The target is an IMS import disulfide relay-system CHCH-CHCH-like Cx9C domain-containing protein from the green algal family Chlorellaceae. Its sequence, which may represent a single domain, is: MWPFKGEKPLTEEQQARLRRKCGLMVVTLRNCLAANKTRPGTCNNLDTQVVHCYAEVLDPALAAAHEDCFTKAVNSRRDPPYTACQGQAQAMRSALAKRKLYPFADR

The binding site is a mostly helical surface, and the design set against it is an 85-residue minibinder of three helices. Its starting sequence is: MTEEEKRELRRRVAELLEEAYEIMMETLSNEKALNLAVEAFAYLRKMRDKLDEEITEEEVEKYRERLEQVEEMLERARREIEEEQ

Computed backbone of the complex, before any changes:
Amino acid sequence: MWPFKGEKPLTEEQQARLRRKCGLMVVTLRNCLAANKTRPGTCNNLDTQVVHCYAEVLDPALAAAHEDCFTKAVNSRRDPPYTACQGQAQAMRSALAKRKLYPFADR
Amino acid sequence: MTEEEKRELRRRVAELLEEAYEIMMETLSNEKALNLAVEAFAYLRKMRDKLDEEITEEEVEKYRERLEQVEEMLERARREIEEEQ
């Protein structure tokens, strides 16, 4: 256990799961941000999907809430569905930020 | 639903996952194309996971309909990339 100033560090198992499950999307997001430094917002949907991927491991209830909303938005054939579910996405971001895992650009 | 029909659907989902990923990697600066590909990719991963479980024929039929929508999303993403070039 390695707590810094009351933070909850990731376990070795959690880190391995995140690399295996989400690593490809994290690399893609990093590349997207590098390619779009002058156009904030281009990578927002990808950011949300990486946030969701982390939440599936670290806060499954919040991940499930977002997934349910996202699936309904896609099924409704609305364009674009990535503007939906902002409340659920913000909840996941806040949970990751409390763990010092979000925003991803500083990692 | 027959084992053959489920296997074919799984194969089609896997093919589309590869296509969605390729589009994501090719179009990092085209927001519209990237958003379409990312959304398709996320939904296809969900379909793949569900198809590896025991599911009803009703659920499989629903996924066939959704697969057509996902194919349209990827076609739109490709058109956005071509129009940019």
């Amino acid at each position: 256990m390695w707590p810094f100033k009351g933070e909850k560090p990731l376990t070795e198992e959690q880190q391995a799961r995140l690399r295996r499950k989400c690593g490809l999307m994290v690399v893609t997001l990093r590349n997207c941000l590098a390619a779009n430094k002058t156009r904030p917002g281009t990578c927002n949907n990808l950011d949300t999907q990486v946030v969701h991927c982390y939440a599936e491991v670290l806060d499954p209830a919040l991940a499930a809430a977002h997934e349910d909303c996202f699936t309904k938005a896609v099924n409704s054939r609305r364009d674009p569905p990535y503007t939906a579910c902002q409340g659920q996405a913000q909840a996941m971001r806040s949970a990751l930020a409390k763990r010092k895992l979000y925003p991803f650009a500083d990692r | 639903m027959t084992e053959e029909e489920k296997r074919e659907l799984r194969r089609r989902v896997a093919e589309l996952l590869e296509e969605a990923y390729e589009i994501m990697m090719e179009t990092l600066s085209n927001e519209k194309a990237l958003n379409l590909a990312v959304e398709a990719f996320a939904y296809l991963r969900k379909m793949r996971d569900k198809l590896d479980e025991e599911i009803t024929e009703e659920e499989v039929e629903k996924y066939r309909e959704r697969l057509e929508q996902v194919e349209e999303m990827l076609e739109r993403a490709r058109r956005e990339i071509e129009e940019e070039q």

On the target, the site takes in helical residues from K21 to A35, from G41 to E56 and from E67 to N75, together with P81, Y82 and the loop residues N36, R77 and D79. The binder presents mainly its second helix to this surface. All structures and outcomes described here are predictions from a structural model, plausible but not verified by experiment.

The first trial makes the edit Y43F in the binder's second helix, and predicted binding is essentially unchanged. Y43 rests against the target's T71, whereas phenylalanine, the same ring without its hydroxyl, finds no lasting partner. Nearby, the binder's K46 gains a salt bridge to the target's E56, which may offset the loss. The starting design remains the current lead.

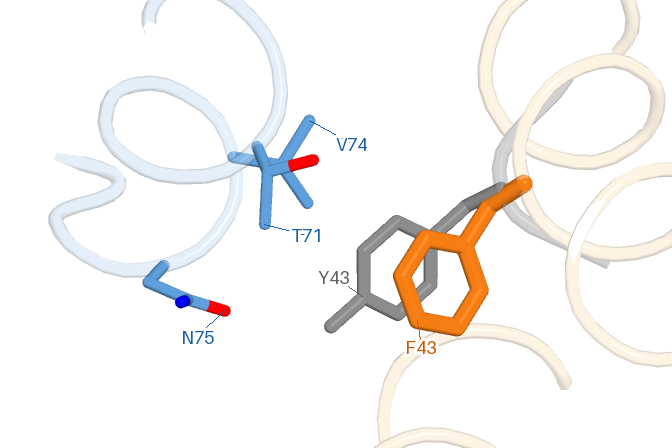
Y43F beside target residues T71, V74 and N75, with the old side chain in gray, the new one in orange and the target's residues in blue. Each close-up shows one of several predicted models, with close polar atoms joined by dashes; a bond that most other predictions lack is treated as absent in the text.

With Q69R, in the third helix, the binder is predicted to bind more tightly. The glutamine only grazes the target's V74 and N75, while the longer arginine lies against R77 in a target loop. Although both are positive, arginines can stack through their flat guanidinium groups, and added contact of this kind may explain the gain. The bridge from binder K46 to target E56 appears here too. This design becomes the current lead.

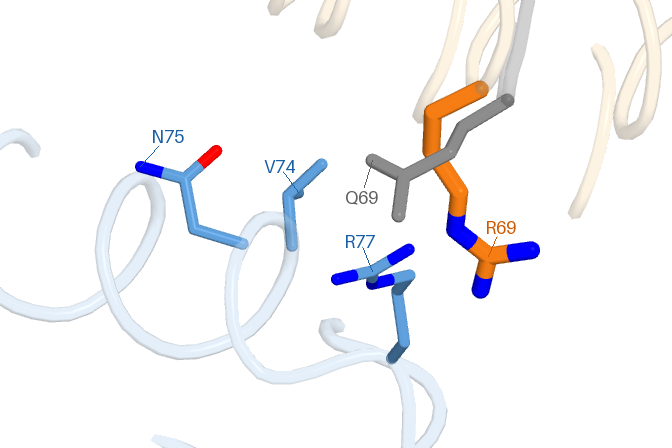
Q69R with target residues V74, N75 and R77.

R45F, in the second helix, gives a design predicted to bind more weakly. R45 sits close to the like charge of the target's K21, and phenylalanine replaces that apparent repulsion with packing against the same lysine. The binder's M25 also gains contact with the target's N31. These contacts do not account for the setback, though an aromatic ring may be a poor match for such charged surroundings. R45 stays.

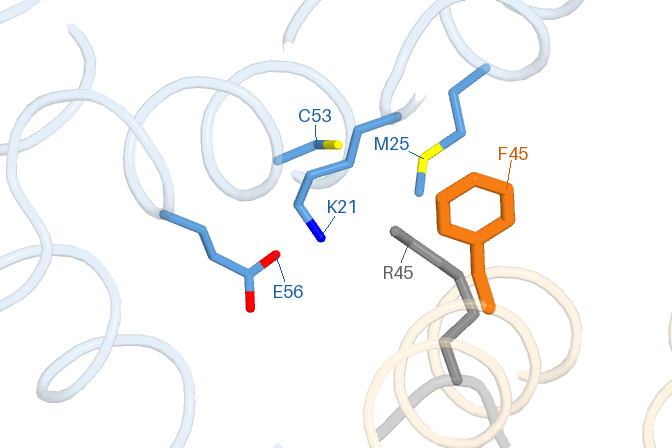
R45F among target residues K21, M25, C53 and E56.

In the binder's first helix, M25R makes no appreciable difference to predicted binding. The methionine leans on the target's T28, and the arginine holds no consistent contact. Since it can be lost without evident cost, the methionine's contact seems to contribute little. The edit is not kept.

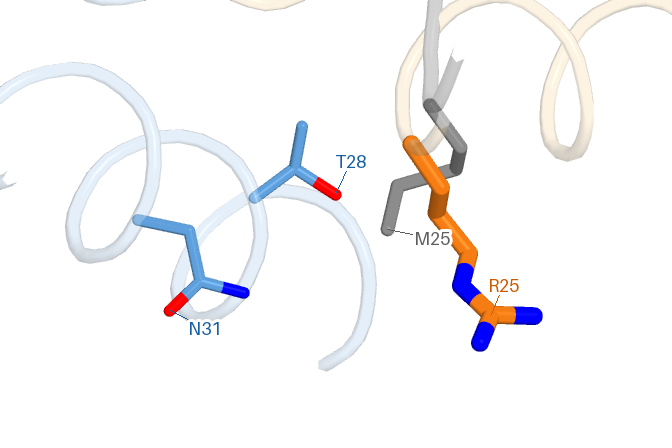
The binder's M25R near target residues T28 and N31.

E39G removes a side chain from the binder's second helix, and the design is predicted to bind about as well as the current lead. E39 hydrogen-bonds to the target's N45 and the backbone of Y82, and fits against F70, P81 and Y82. Glycine merely brushes F70, while the binder's R45 gains contact with the target's M25. One reading is that the glutamate's bonds only just repay the cost of drawing its charge out of water. The current lead retains E39.

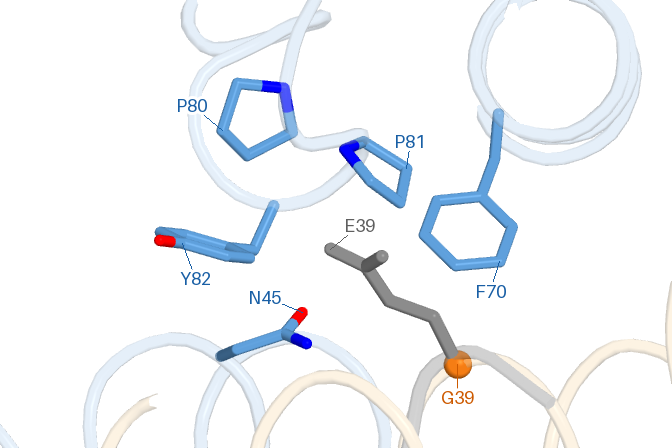
E39G with target residues N45, F70, P81 and Y82.

A42H, a turn along the same helix, leaves predicted affinity level. The alanine already touches the target's Q49 and F70. Histidine preserves both contacts and adds hydrogen bonds to the target's Q49 and E67. There appears to be room for a larger residue, but the new bonds may be worth no more than the bonds to water that they replace. Alanine is retained.

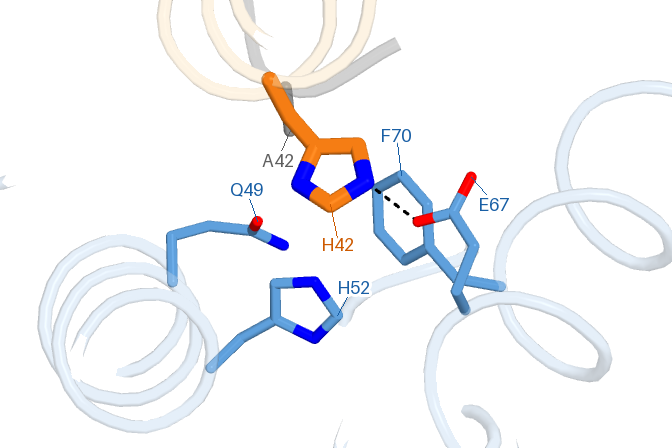
A42H amid target residues Q49, H52, E67 and F70.

The design carrying S29T, in the loop between the binder's first two helices, is predicted to bind more tightly. Serine makes only glancing contact with the target's N36 and R39, and threonine is similarly tentative against A35 and N36. The contacts offer no clear explanation, although the branched side chain may steady the loop. S29T joins Q69R in the current lead.

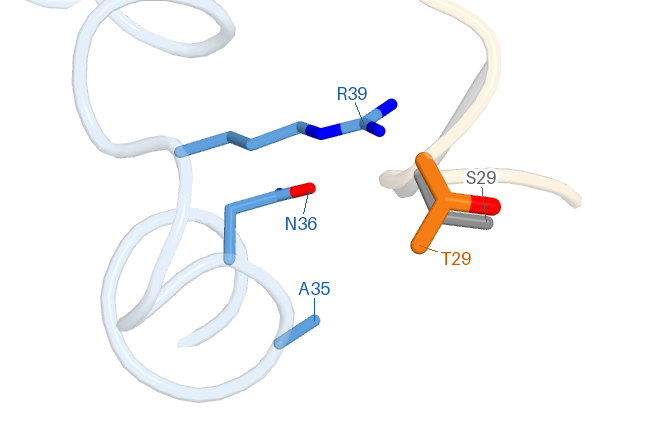
S29T near target residues A35, N36 and R39.

E39K reverses a charge on the second helix, and the binder is predicted to bind more weakly. Lysine forms a salt bridge with the target's D79 and touches F70, V74 and P80, but gives up the hydrogen bonds to N45 and Y82. Other contacts lapse as well: binder M24 with target T28, binder V38 with target N45, and the bridge from binder K46 to target E56. As glycine is tolerated here, the likely trouble is that accommodating a long, positive side chain disturbs the wider interface. The edit is dropped.

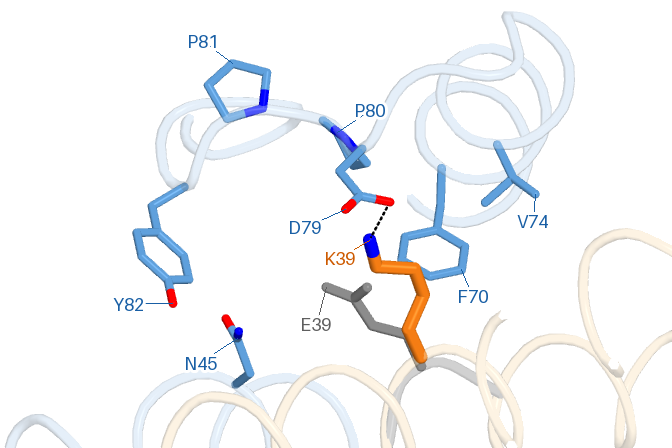
E39K with target residues N45, F70, V74, D79, P80 and Y82.

After Y43I, the binder is predicted to hold the target much as before. In the current lead, Y43 contacts the target's T71 and V74 and hydrogen-bonds to N75. Isoleucine reaches only V74. The binder's E39 also loses its hydrogen bonds, and its M24 leaves the target's T28. Taken with Y43F, this suggests that neither the hydroxyl nor the ring is essential. The current lead is unchanged.

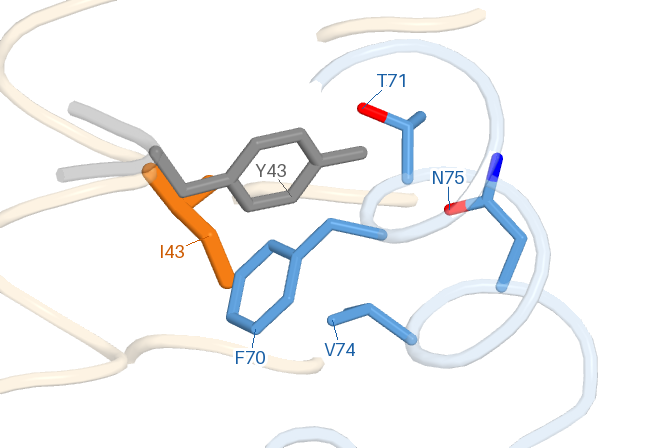
Y43I beside target residues F70, T71, V74 and N75.

Weaker binding is predicted for the binder edit E39R. Like lysine, arginine pairs with the target's D79 in place of the glutamate's hydrogen bonds. It also bonds to the backbone of P80 and lies against P80 and Y82. Meanwhile the binder's M24 and Y43 part from the target's T28 and T71, respectively, and its R69 loses a hydrogen bond to the backbone of target V74. Reaching D79 from this position again seems to cost more elsewhere than it earns, and E39 stays.

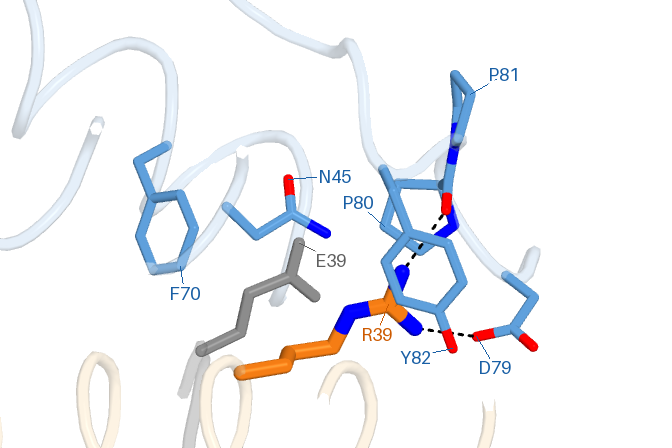
E39R with target residues N45, D79, P80 and Y82.

N35T, early in the second helix, yields a binder predicted to bind more weakly. In the current lead, N35 hydrogen-bonds to the target's N45 and rests on Y82. Threonine touches both but makes no such bond. Its hydroxyl probably lacks the reach of the asparagine amide, and its branched shape may fit less comfortably here. The edit is set aside.

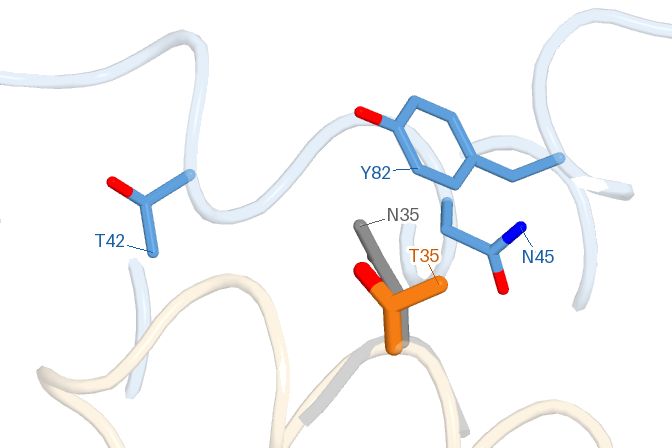
N35T among target residues T42, N45 and Y82.

With E31Y, near the start of that helix, the design is predicted to bind more weakly. Both glutamate and tyrosine lie against the target's T42, so the ring finds no new partner, and the distant hydrogen bond from binder R69 to the backbone of target V74 disappears. The local contacts leave the result unexplained, although an acidic residue often stabilizes the amino end of a helix. E31 is kept.

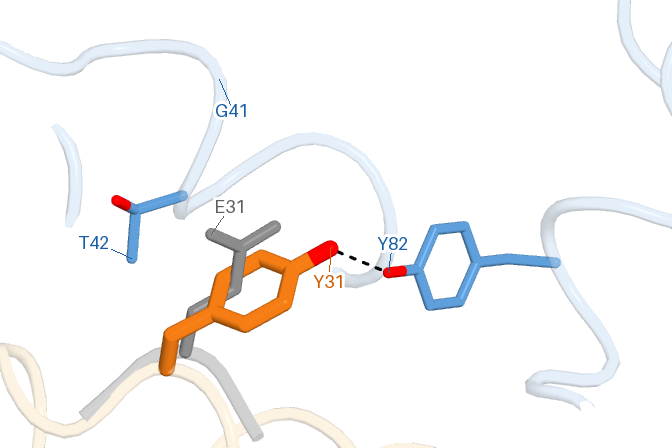
E31Y near target residues G41, T42 and Y82.

The binder edit E39V is neutral for predicted affinity. Valine cannot make the glutamate's hydrogen bonds, but it maintains the packing against the target's F70, P81 and Y82, whose rings suit a nonpolar neighbor. With glycine and valine both accepted, the penalty for lysine and arginine seems to arise from their length or positive charge more than from loss of the acid. The current lead stands.

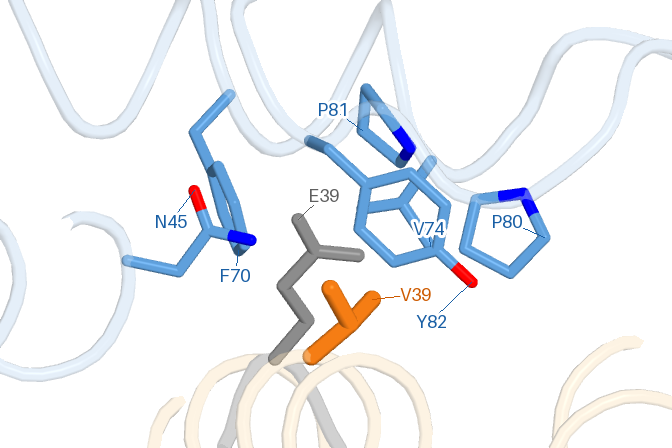
E39V with target residues N45, F70, P81 and Y82.

When the binder takes the edit R45I, it is predicted to bind more weakly. The arginine, although near the target's K21, lies along the target's M25 in the current lead. The shorter isoleucine has no stable contact, and the bridge from binder K46 to target E56 is lost. Both hydrophobic replacements thus fall short, suggesting that a long side chain with a charged tip suits this spot despite the neighboring lysine. The edit is discarded.

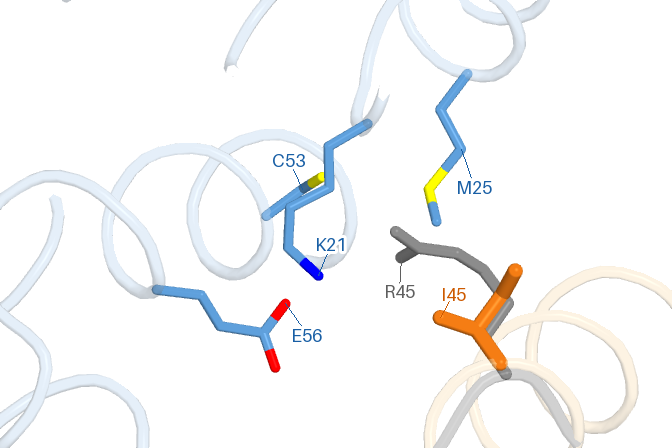
R45I among target residues K21, M25, C53 and E56.

V38N, in the binder's second helix, is predicted to bind far more weakly. Valine nestles against the target's N45, L46 and Q49 at the center of the site. The asparagine variant cannot be placed on the target with confidence, so its contacts are unknown. The two side chains are similar in size, which points to a need for nonpolar surface here, probably against L46. V38 remains.

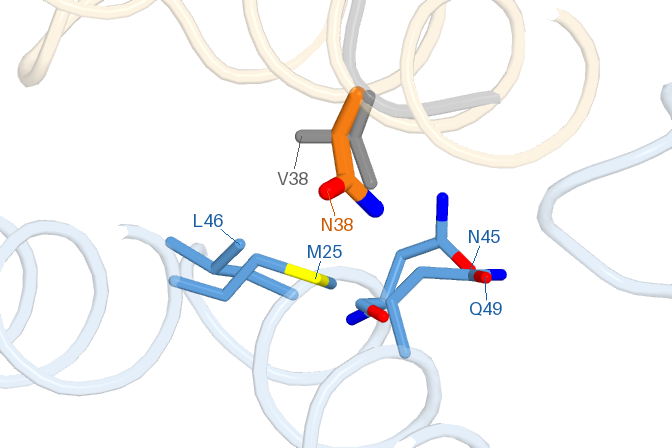
V38N with target residues M25, N45, L46 and Q49.

R69Q restores the original residue in the third helix, and the design is predicted to bind more weakly. In the current lead, R69 lies against the target's R77 and hydrogen-bonds to the backbone of V74. Glutamine scarcely reaches R77, and a hydrogen bond gained between binder R66 and target N75 apparently fails to compensate. The reversal agrees with the earlier Q69R trial, and arginine is carried forward.

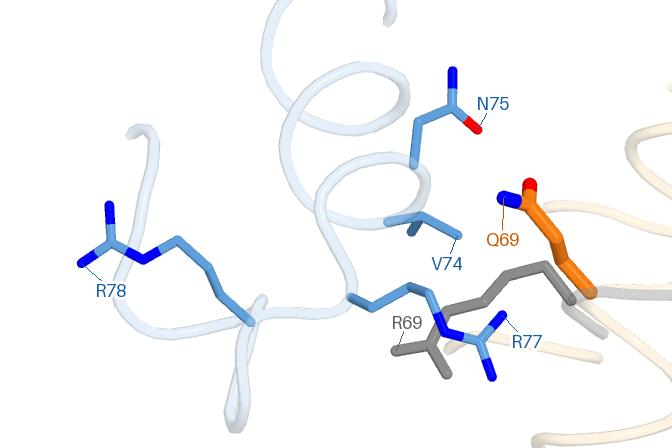
R69Q beside target residues V74, N75, R77 and R78.

Trimming the binder with V38A leads to much weaker predicted binding. The valine's packing against the target's N45, L46 and Q49 gives way to just a backbone hydrogen bond with Q49. Farther along, binder A42 leaves target F70, and binder Y43 loses T71 and N75, while a salt bridge forms between binder E31 and target R39. Alanine is nonpolar and favors helices, so the inference is that valine's bulk also matters, helping to seat the whole helix. The edit is rejected.

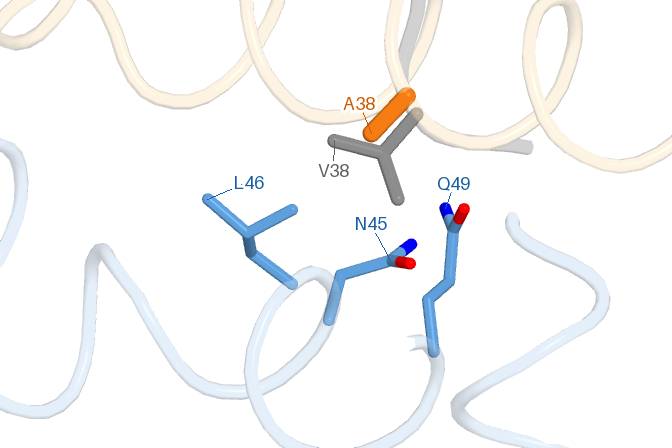
V38A with target residues N45, L46 and Q49.

With K46L, in the second helix, the binder is predicted to bind more tightly. Lysine forms salt bridges with the target's E56 and E67 and lies against E67. Leucine surrenders the bridges, keeps the E67 contact and adds one with the target's F70. The binder's T29 also settles against the target's A35. Salt bridges open to water often yield little net energy, so covering part of an aromatic ring with a helix-favoring leucine is plausibly the better exchange. The edit enters the current lead.

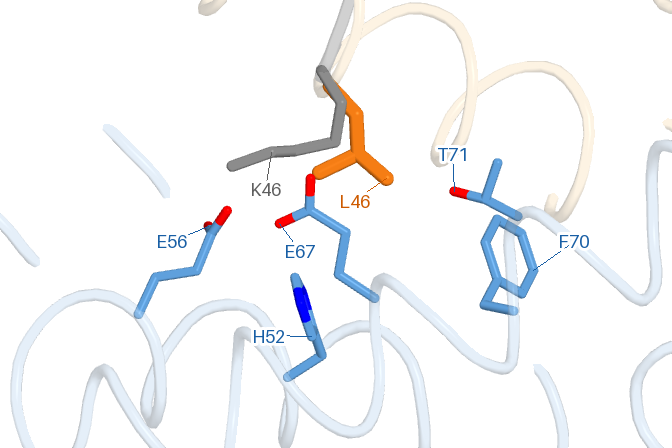
K46L among target residues H52, E56, E67, F70 and T71.

The best design overall combines S29T, K46L and Q69R. It is predicted to bind far more tightly than the starting design, with moderate confidence in the modelled interface. Its sequence is: MTEEEKRELRRRVAELLEEAYEIMMETLTNEKALNLAVEAFAYLRLMRDKLDEEITEEEVEKYRERLERVEEMLERARREIEEEQ

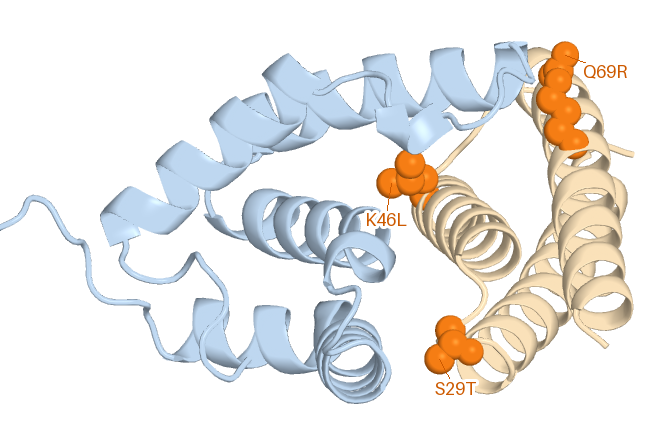
The final complex, with the target in pale blue, the binder in pale orange and the side chains that differ from the start as orange spheres.

The predictions favor a binder whose second helix is anchored by a nonpolar side chain of valine's bulk at position 38, against the target's N45, L46 and Q49. Along that helix they prefer leucine at 46 to meet the target's F70, asparagine at 35 beside the target's N45 and Y82, and glutamate over tyrosine at 31. Arginine is preferred at 45, where in the final model it lies on the target's M25 and pairs with E56. At the edges of the site they favor arginine at binder position 69, against the target's R77, and threonine at 29, by the target's A35.

Binder positions 25, 42 and 43 tolerate the replacements tried, and 39 accepts glycine or valine as readily as glutamate. The changes to avoid, on these predictions, are above all a smaller or polar residue at 38, followed by a long positive side chain at 39 or a hydrophobic one at 45. An extra hydrogen bond or salt bridge is not in itself a sign of tighter predicted binding to this target, particularly when it comes at the expense of packing elsewhere.